Target, a thiamine-binding protein domain-containing protein from Bacillota: MANAVMAIQVLPEADSTKELLRLVDVAIAEIDAAGMSYEVGAFETTIEGDLDNLMKLLHRIQISVTDSGAPRISNYIKLSYAPAEHILTTDEKLAKYREVNNKNSHQIK

Starting binder, a nanobody (VHH): EVQLVESGGGVVQPGRSLRLSCAASGFIAVSMMESWVRQAPGKGLEWIGDMNVLGNTRYNPSLKSLVTISRDDSTNTLYLQMNSLRAEDTAIYYCAKIAWLDGDLRPLWGKGTLVTVSS

The two are predicted to dock like this:
């Protein structure tokens, strides 16, 4: 179940528009591979998921974009987080997350 | 030091149109976002709109029917077209661009160009 939404604009340093767009596509590929629901907009990409998974994705983006040649990277981020109303037991989380994970956009709907 | 330079301001009559220009005084790195902002006398800054590196635009909803942002990529010049000007459009108009300078991503601002709409 998604408990967070991250809207991100990745701002890599680049010497040309072509290189800038190539580096942005590296970030989009990481977002796509992460398996959370996302939508690429004209000014930012919005991703819905679990907070921990969003933070792992954010970290991965920084590394992958700089490994692909960006000497520096910055980000504009909007993050919303709403923890669950109750604490589920481990058994309840496992059962629920098997169903909920299957319902996310890559498997659900 | 690289600066943004706005031009095209001046005194215009109500109902007329005006096009402002913004160009850099030297080389700047590729900009992900370029913007127009204005400040009327005695008021705070008002965002007009911006354009991303792909040319997609977004506008302040209260100004959307009156303004158009465009860019000439061959000259790296940003434009603001303003139509049906009114006295309340009197302001100093600024352009801004996001650029990497000295290892930091920072906004660059112009010095502004004054537009006076006077009957």
């Amino acid at each position: 179940m998604a408990n967070a939404v991250m809207a991100i604009q990745v701002l890599p340093e680049a010497d040309s528009t072509k290189e800038l767009l190539r580096l942005v596509d590296v970030a989009i590929a990481e977002i796509d591979a992460a398996g959370m629901s996302y939508e690429v907009g004209a000014f930012e990409t919005t991703i819905e998921g679990d907070l921990d998974n969003l933070m792992k994705l954010l970290h991965r983006i920084q590394i992958s974009v700089t490994d692909s040649g960006a000497p520096r990277i910055s980000n504009y981020i909007k993050l919303s987080y709403a923890p669950a109303e109750h604490i589920l037991t481990t058994d309840e989380k496992l059962a629920k997350y098997r169903e909920v994970n299957n319902k996310n956009s890559h498997q659900i709907k | 030091e690289v600066q943004l330079v706005e031009s095209g301001g001046g005194v215009v009559q109500p109902g007329r149109s005006l096009r402002l220009s913004c160009a850099a005084s030297g080389f700047i790195a590729v900009s992900m976002m370029e913007s127009w902002v204005r400040q009327a006398p005695g008021k705070g800054l008002e965002w007009i709109g911006d354009m991303n590196v792909l040319g997609n635009t977004r506008y302040n909803p209260s100004l959307k029917s009156l303004v158009t942002i465009s860019r000439d990529d061959s000259t790296n010049t940003l434009y603001l077209q303003m139509n049906s000007l009114r006295a309340e459009d009197t302001a100093i108009y600024y352009c801004a661009k996001i650029a990497w300078l000295d290892g930091d991503l920072r906004p660059l601002w112009g010095k502004g160009t004054l537009v006076t709409v006077s009957s």

The site combines the target's helix residues T17, L20 and L21, strand residues such as L11, P12, S74 and Y76, and neighboring loops, one of which carries A42 and F43. The nanobody's CDR1 and CDR2 meet the helix and the F43 loop, while CDR3 lies mainly against the strands. Numbering runs sequentially along each chain and follows no antibody scheme. Nothing here is measured: every structure and outcome is a computed prediction.

Each candidate is built from the current lead and compared with it, beginning with the starting nanobody. All substitutions are in the binder.

What happens with V30→N, T57→Y and R58→G?

Prediction: Binding is predicted to weaken. In the lead, V30 rests on the target's S16 and T17, while R58 lies against target F43 and T57 only grazes it. The candidate cannot be placed reliably, so its contacts are unknown, though glycine plainly has no side chain to offer F43.

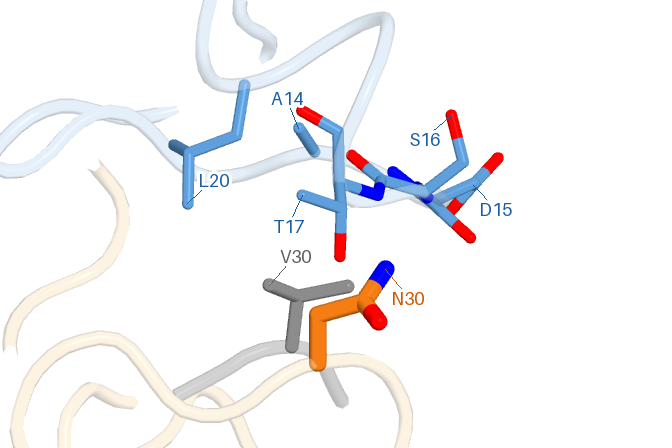
V30→N beside target S16, T17 and L20, with the old side chain in gray, the new one in orange and target residues in blue. Dashes in these pictures mark polar contacts in a single prediction; the text follows the consensus of the predictions, so the two can differ.

How do D50→R, T57→F and G103→T fare?

Prediction: The combination is computed to be unfavorable. D50 and T57 skim the target's F43, and G103 skims its R72. All the replacements are larger, so crowding is possible, but no dependable binding geometry emerges to confirm it.

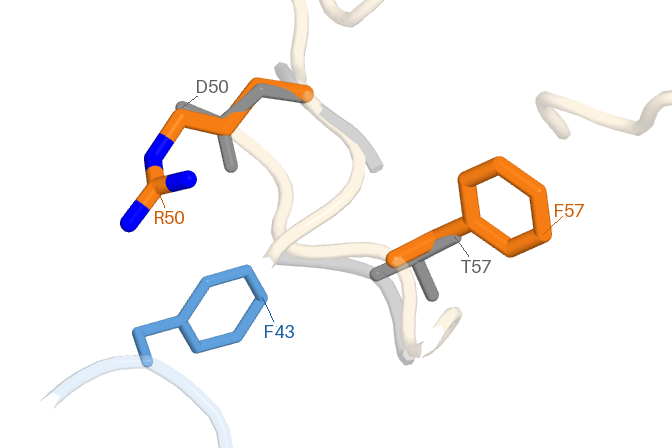
D50→R and T57→F near target F43, with the candidate laid onto the lead's pose.

What about N56→F, I98→L and W100→F?

Prediction: These are predicted to impair binding. N56 originally touches target A42, I98 touches target Y76, and W100 spreads across the target's P12, E13, R72, I73 and S74. The new arrangement is uncertain. A smaller ring at 100 may cover that patch poorly, although no substitution can be blamed individually.

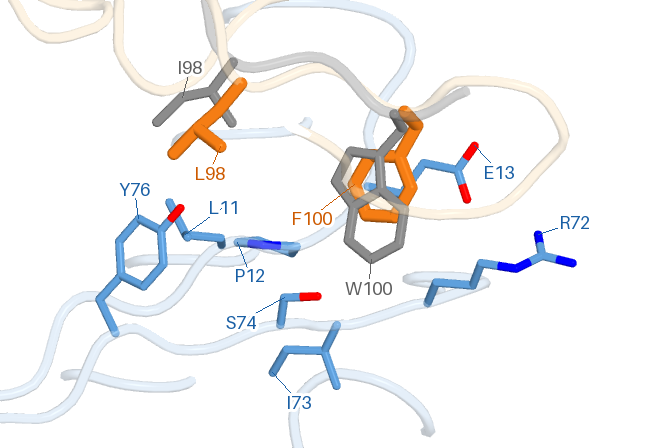
W100→F and I98→L among target P12, E13, R72, S74 and Y76.

How does binding respond to L54→F with R58→G?

Prediction: Predicted binding is weaker. The lead sets L54 against the target's L21 and R58 against its F43, whereas the candidate has no well-defined placement. Either a rigid ring beside the helix or the missing side chain at 58 could be responsible.

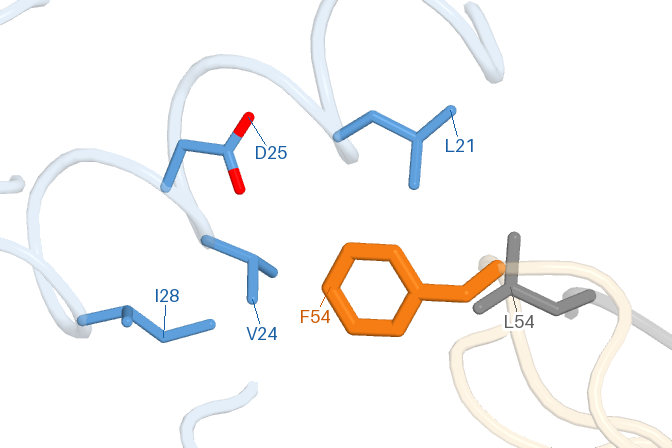
L54→F next to target L21, V24 and D25.

What follows from R58→S and L105→Q?

Prediction: The pair is predicted to be deleterious. Serine is much shorter than the arginine that reaches target F43, and glutamine puts a polar amide where L105 meets target L11 and S74. Lost nonpolar packing is a plausible cause, but the modelled complex is too uncertain to show it.

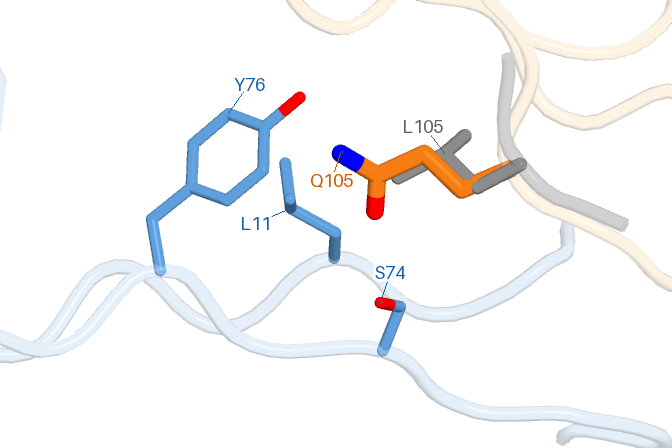
L105→Q overlaid on the lead's pose, near target L11, S74 and Y76.

What do M33→I, V53→D and W100→M do together?

Prediction: They are predicted to weaken binding. Beforehand, M33 contacts target F43, V53 sits on target T17 and L20, and W100 covers its broad patch. No trustworthy pose results. Burying aspartate's charge against leucine would probably be costly, as would giving up tryptophan's flat surface.

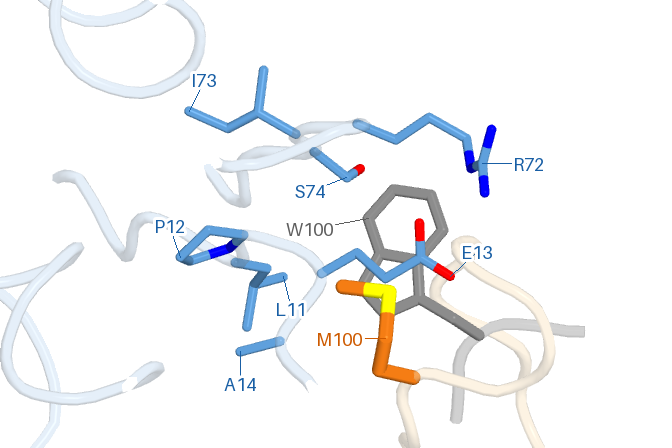
W100→M superimposed on the lead's pose, with target P12, E13, R72, I73 and S74.

And D50→G with L105→R?

Prediction: This pair is computed to be unfavorable. D50 only brushes target F43, while L105 leans on target L11 and S74. The new contacts are unresolved, but arginine, like glutamine, may be a poor partner for the hydrophobic L11. The starting nanobody remains the current lead.

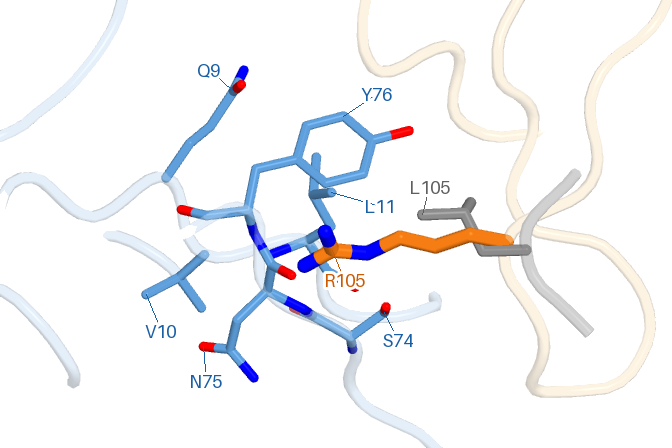
L105→R placed on the lead's pose, beside target L11, S74 and Y76.

What is the effect of M32→H, R58→I and I98→L?

Prediction: Predicted binding is far stronger, and this candidate becomes the current lead. H32 keeps methionine's contacts with the target's L11 and L20, adds packing against its P12, and forms a hydrogen bond to the P12 backbone. I58 still meets target F43, and L98 still meets target Y76.

Histidine's compact ring can both pack and hydrogen-bond, which makes it an appealing explanation, though the substitutions share the credit. I98→L also appears in an earlier, weaker candidate, a reminder that a group's outcome need not describe each member.

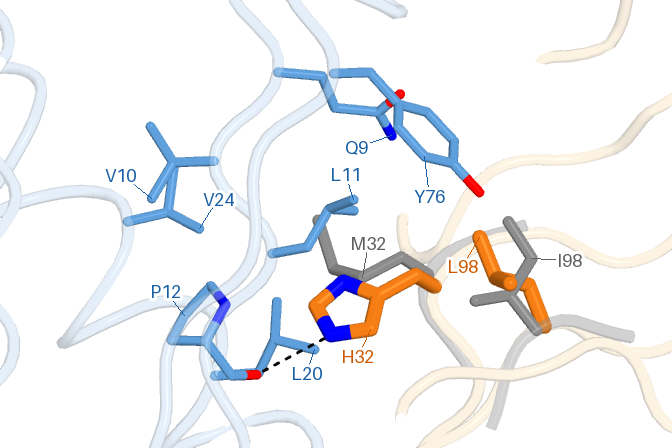
M32→H and I98→L with target L11, P12, L20 and Y76.

How do V30→Y and L98→F compare with this lead?

Prediction: They are predicted to impair binding severely. In the lead, V30 nestles against target S16, T17 and L20, and L98 against target Y76. The candidate finds no convincing placement, suggesting that at least one of these positions lacks room for an aromatic ring.

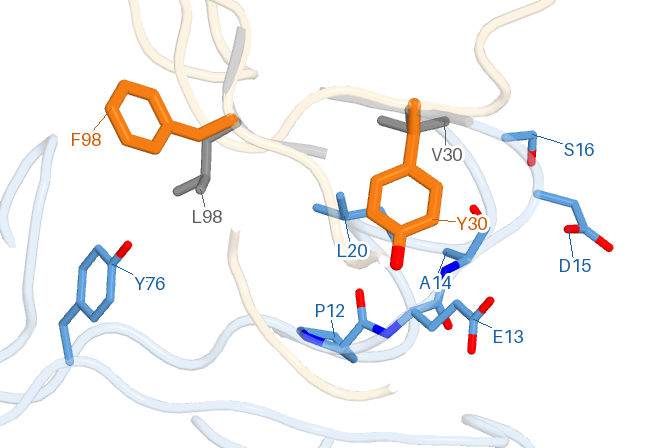
V30→Y and L98→F laid onto the lead's pose, near target S16, L20 and Y76.

What comes of L54→R together with I58→R?

Prediction: The pair is predicted to strengthen binding, and both substitutions are carried forward. R54 packs against target L21 as leucine does, and the restored R58 keeps the contact with target F43. Nearby, the binder's V53 gains target T17 and loses L20, while its V30 lets go of T17.

Arginine's long stem can pack while its charged tip stays exposed. The target's nearby D25 might favor that charge, but no salt bridge is seen, and the contacts do not clearly explain the gain.

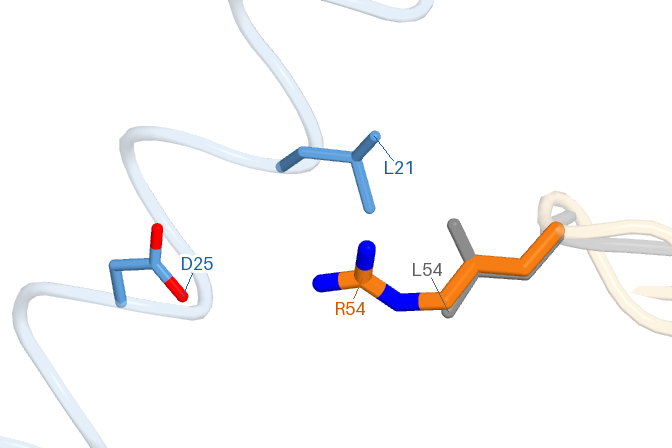
L54→R beside target L21 and D25.

What if the next substitutions are N56→F and P107→H?

Prediction: They are predicted to improve binding, giving a new current lead. P107 has no steady partner, whereas H107 hydrogen-bonds to target Y76. F56 retains asparagine's contact with target A42 but not with F43. Elsewhere, the binder's A29, V30 and V53 pick up target D15, T17 and L20, respectively, and its L105 loses S74. The hydrogen bond, a larger nonpolar face against A42 and these shifts may all contribute.

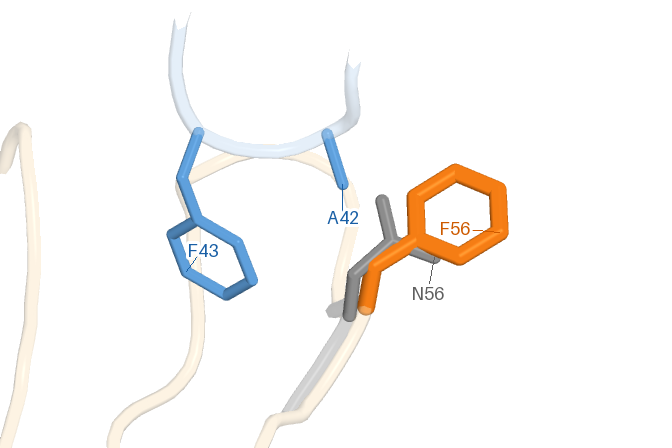
N56→F next to target A42 and F43.

How do R54→I and R58→P fare?

Prediction: Predicted binding is much weaker. Yet I54 still touches target L21 and P58 still touches target F43. The binder's F56 even gains F43, though its A29 loses target D15. These contacts hardly account for so large an effect. Proline may strain the nanobody's backbone, or the loss of both positive charges may matter.

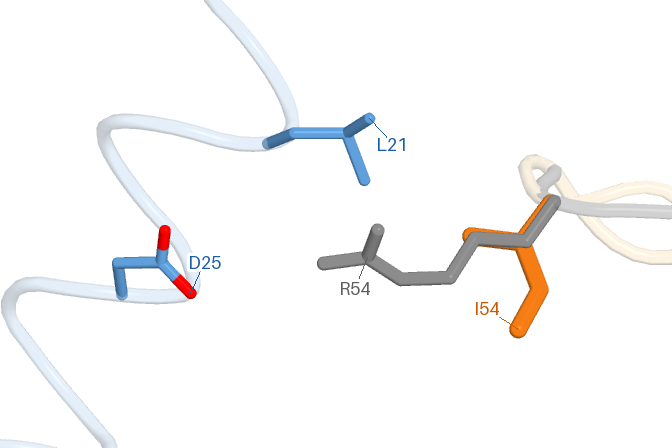
R54→I alongside target L21 and D25.

What happens with W100→F and R106→N?

Prediction: This candidate is predicted to be deleterious. In the current lead, W100 hydrogen-bonds to the backbone of target L11 and P12 and packs against P12, E13, R72, I73 and S74. F100 keeps only the packing with P12 and E13. Position 106 has no lasting target contact either way, so the likelier cause is phenylalanine's smaller ring, which lacks tryptophan's NH donor.

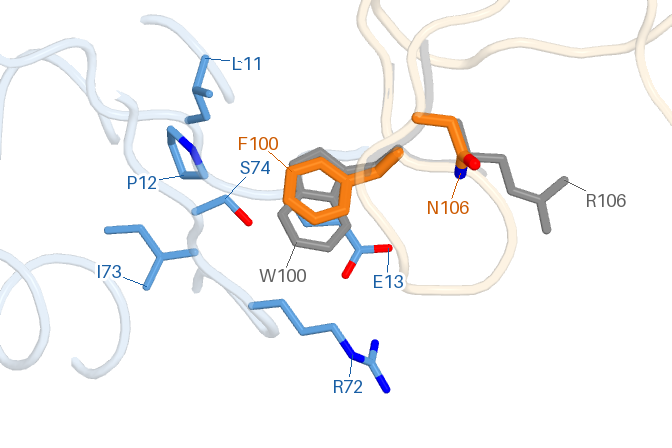
W100→F and R106→N, shown with target L11, P12, E13, R72, I73 and S74.

What about H32→Y, L98→M and W100→F?

Prediction: The set is computed to be strongly unfavorable. Y32 preserves the backbone hydrogen bond to target P12 and the contacts with L11 and L20, but no longer packs against P12. M98 touches target L11 and Y76, as leucine does. F100 loses tryptophan's hydrogen bonds and holds only target E13 and R72.

The binder's L105 and H107 gain packing on target Y76, and its V30 loses T17. A poorer fit around P12 from both 32 and 100 may explain the size of the drop.

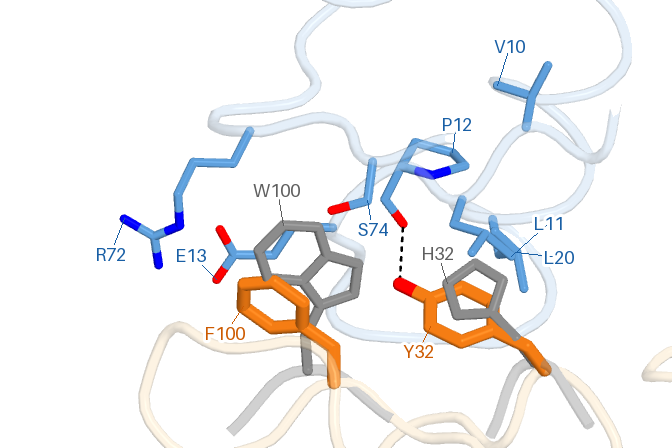
W100→F and H32→Y around target L11, P12, E13, L20 and R72.

How does binding respond to N52→L and G103→T?

Prediction: Binding is predicted to weaken sharply. N52 hydrogen-bonds to the backbone of target A42 and rests against F43, while G103 lightly touches target E13 and R72. The candidate's position is too uncertain to read. Leucine's side chain cannot make that hydrogen bond, but G103→T, present in an earlier weaker candidate too, may share the blame.

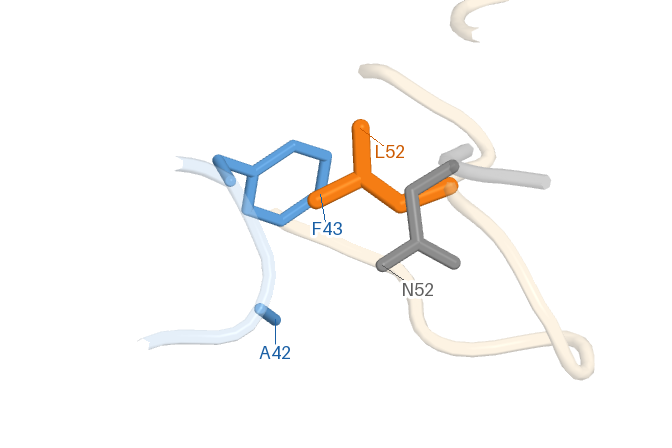
N52→L overlaid on the lead's pose, beside target A42 and F43.

What is the effect of A29→K with R54→L?

Prediction: The pair is predicted to be roughly neutral, and the current lead stays. K29 keeps alanine's contact with target D15 and adds a salt bridge to it, while L54 takes over arginine's packing on target L21. However, the binder's V30 loses T17, its D50 loses F43, and its H107 loses the hydrogen bond to Y76. Gains and losses may cancel, and a salt bridge exposed to water often adds little.

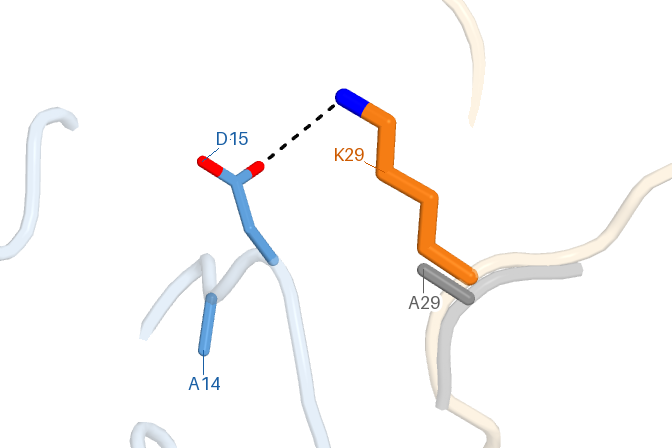
A29→K near target A14 and D15.

The best design overall carries M32→H, L54→R, N56→F, I98→L and P107→H. Its predicted binding is far stronger than the starting nanobody's, and its interface is modelled with confidence.

Its sequence: EVQLVESGGGVVQPGRSLRLSCAASGFIAVSHMESWVRQAPGKGLEWIGDMNVRGFTRYNPSLKSLVTISRDDSTNTLYLQMNSLRAEDTAIYYCAKLAWLDGDLRHLWGKGTLVTVSS

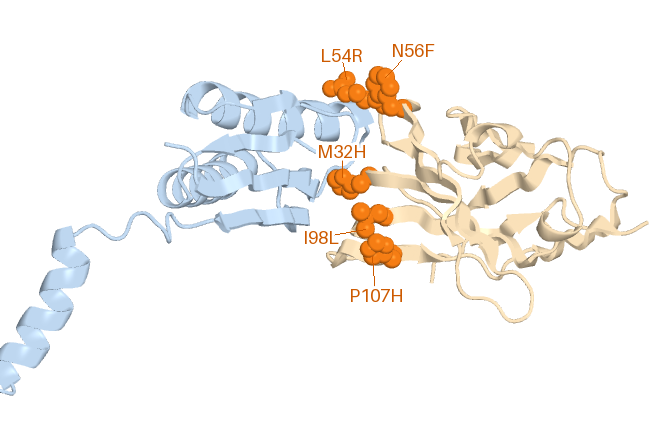
The whole final complex, with the target in pale blue, the binder in pale orange and side chains that differ from the start as orange spheres.

For this target, the predictions favor side chains that pack while hydrogen-bonding to its backbone: histidine at binder position 32 and tryptophan at 100 around target L11 and P12, and asparagine at 52 against target A42 and F43. Because every candidate combines substitutions, these preferences are inferences, with W100 the best supported.

Around those anchors, they favor modest nonpolar side chains: the binder's V30 and V53 on the helix, M33 on target F43, and L98 and L105 on the strands. Binder F56 against target A42 and H107 bonded to target Y76 are favored as a pair. So are arginines at 54 and 58, over target L21 and F43, although leucine at 54 and isoleucine at 58 also appear in well-ranked candidates.

The predictions argue against a smaller residue at 100, aromatic rings at both 30 and 98, and polar or charged replacements at 53 or 105. They also disfavor candidates with glycine, serine or proline at 58, or with leucine at 52 and threonine at 103. A new contact, even a salt bridge, has to be weighed against what shifts elsewhere in the interface.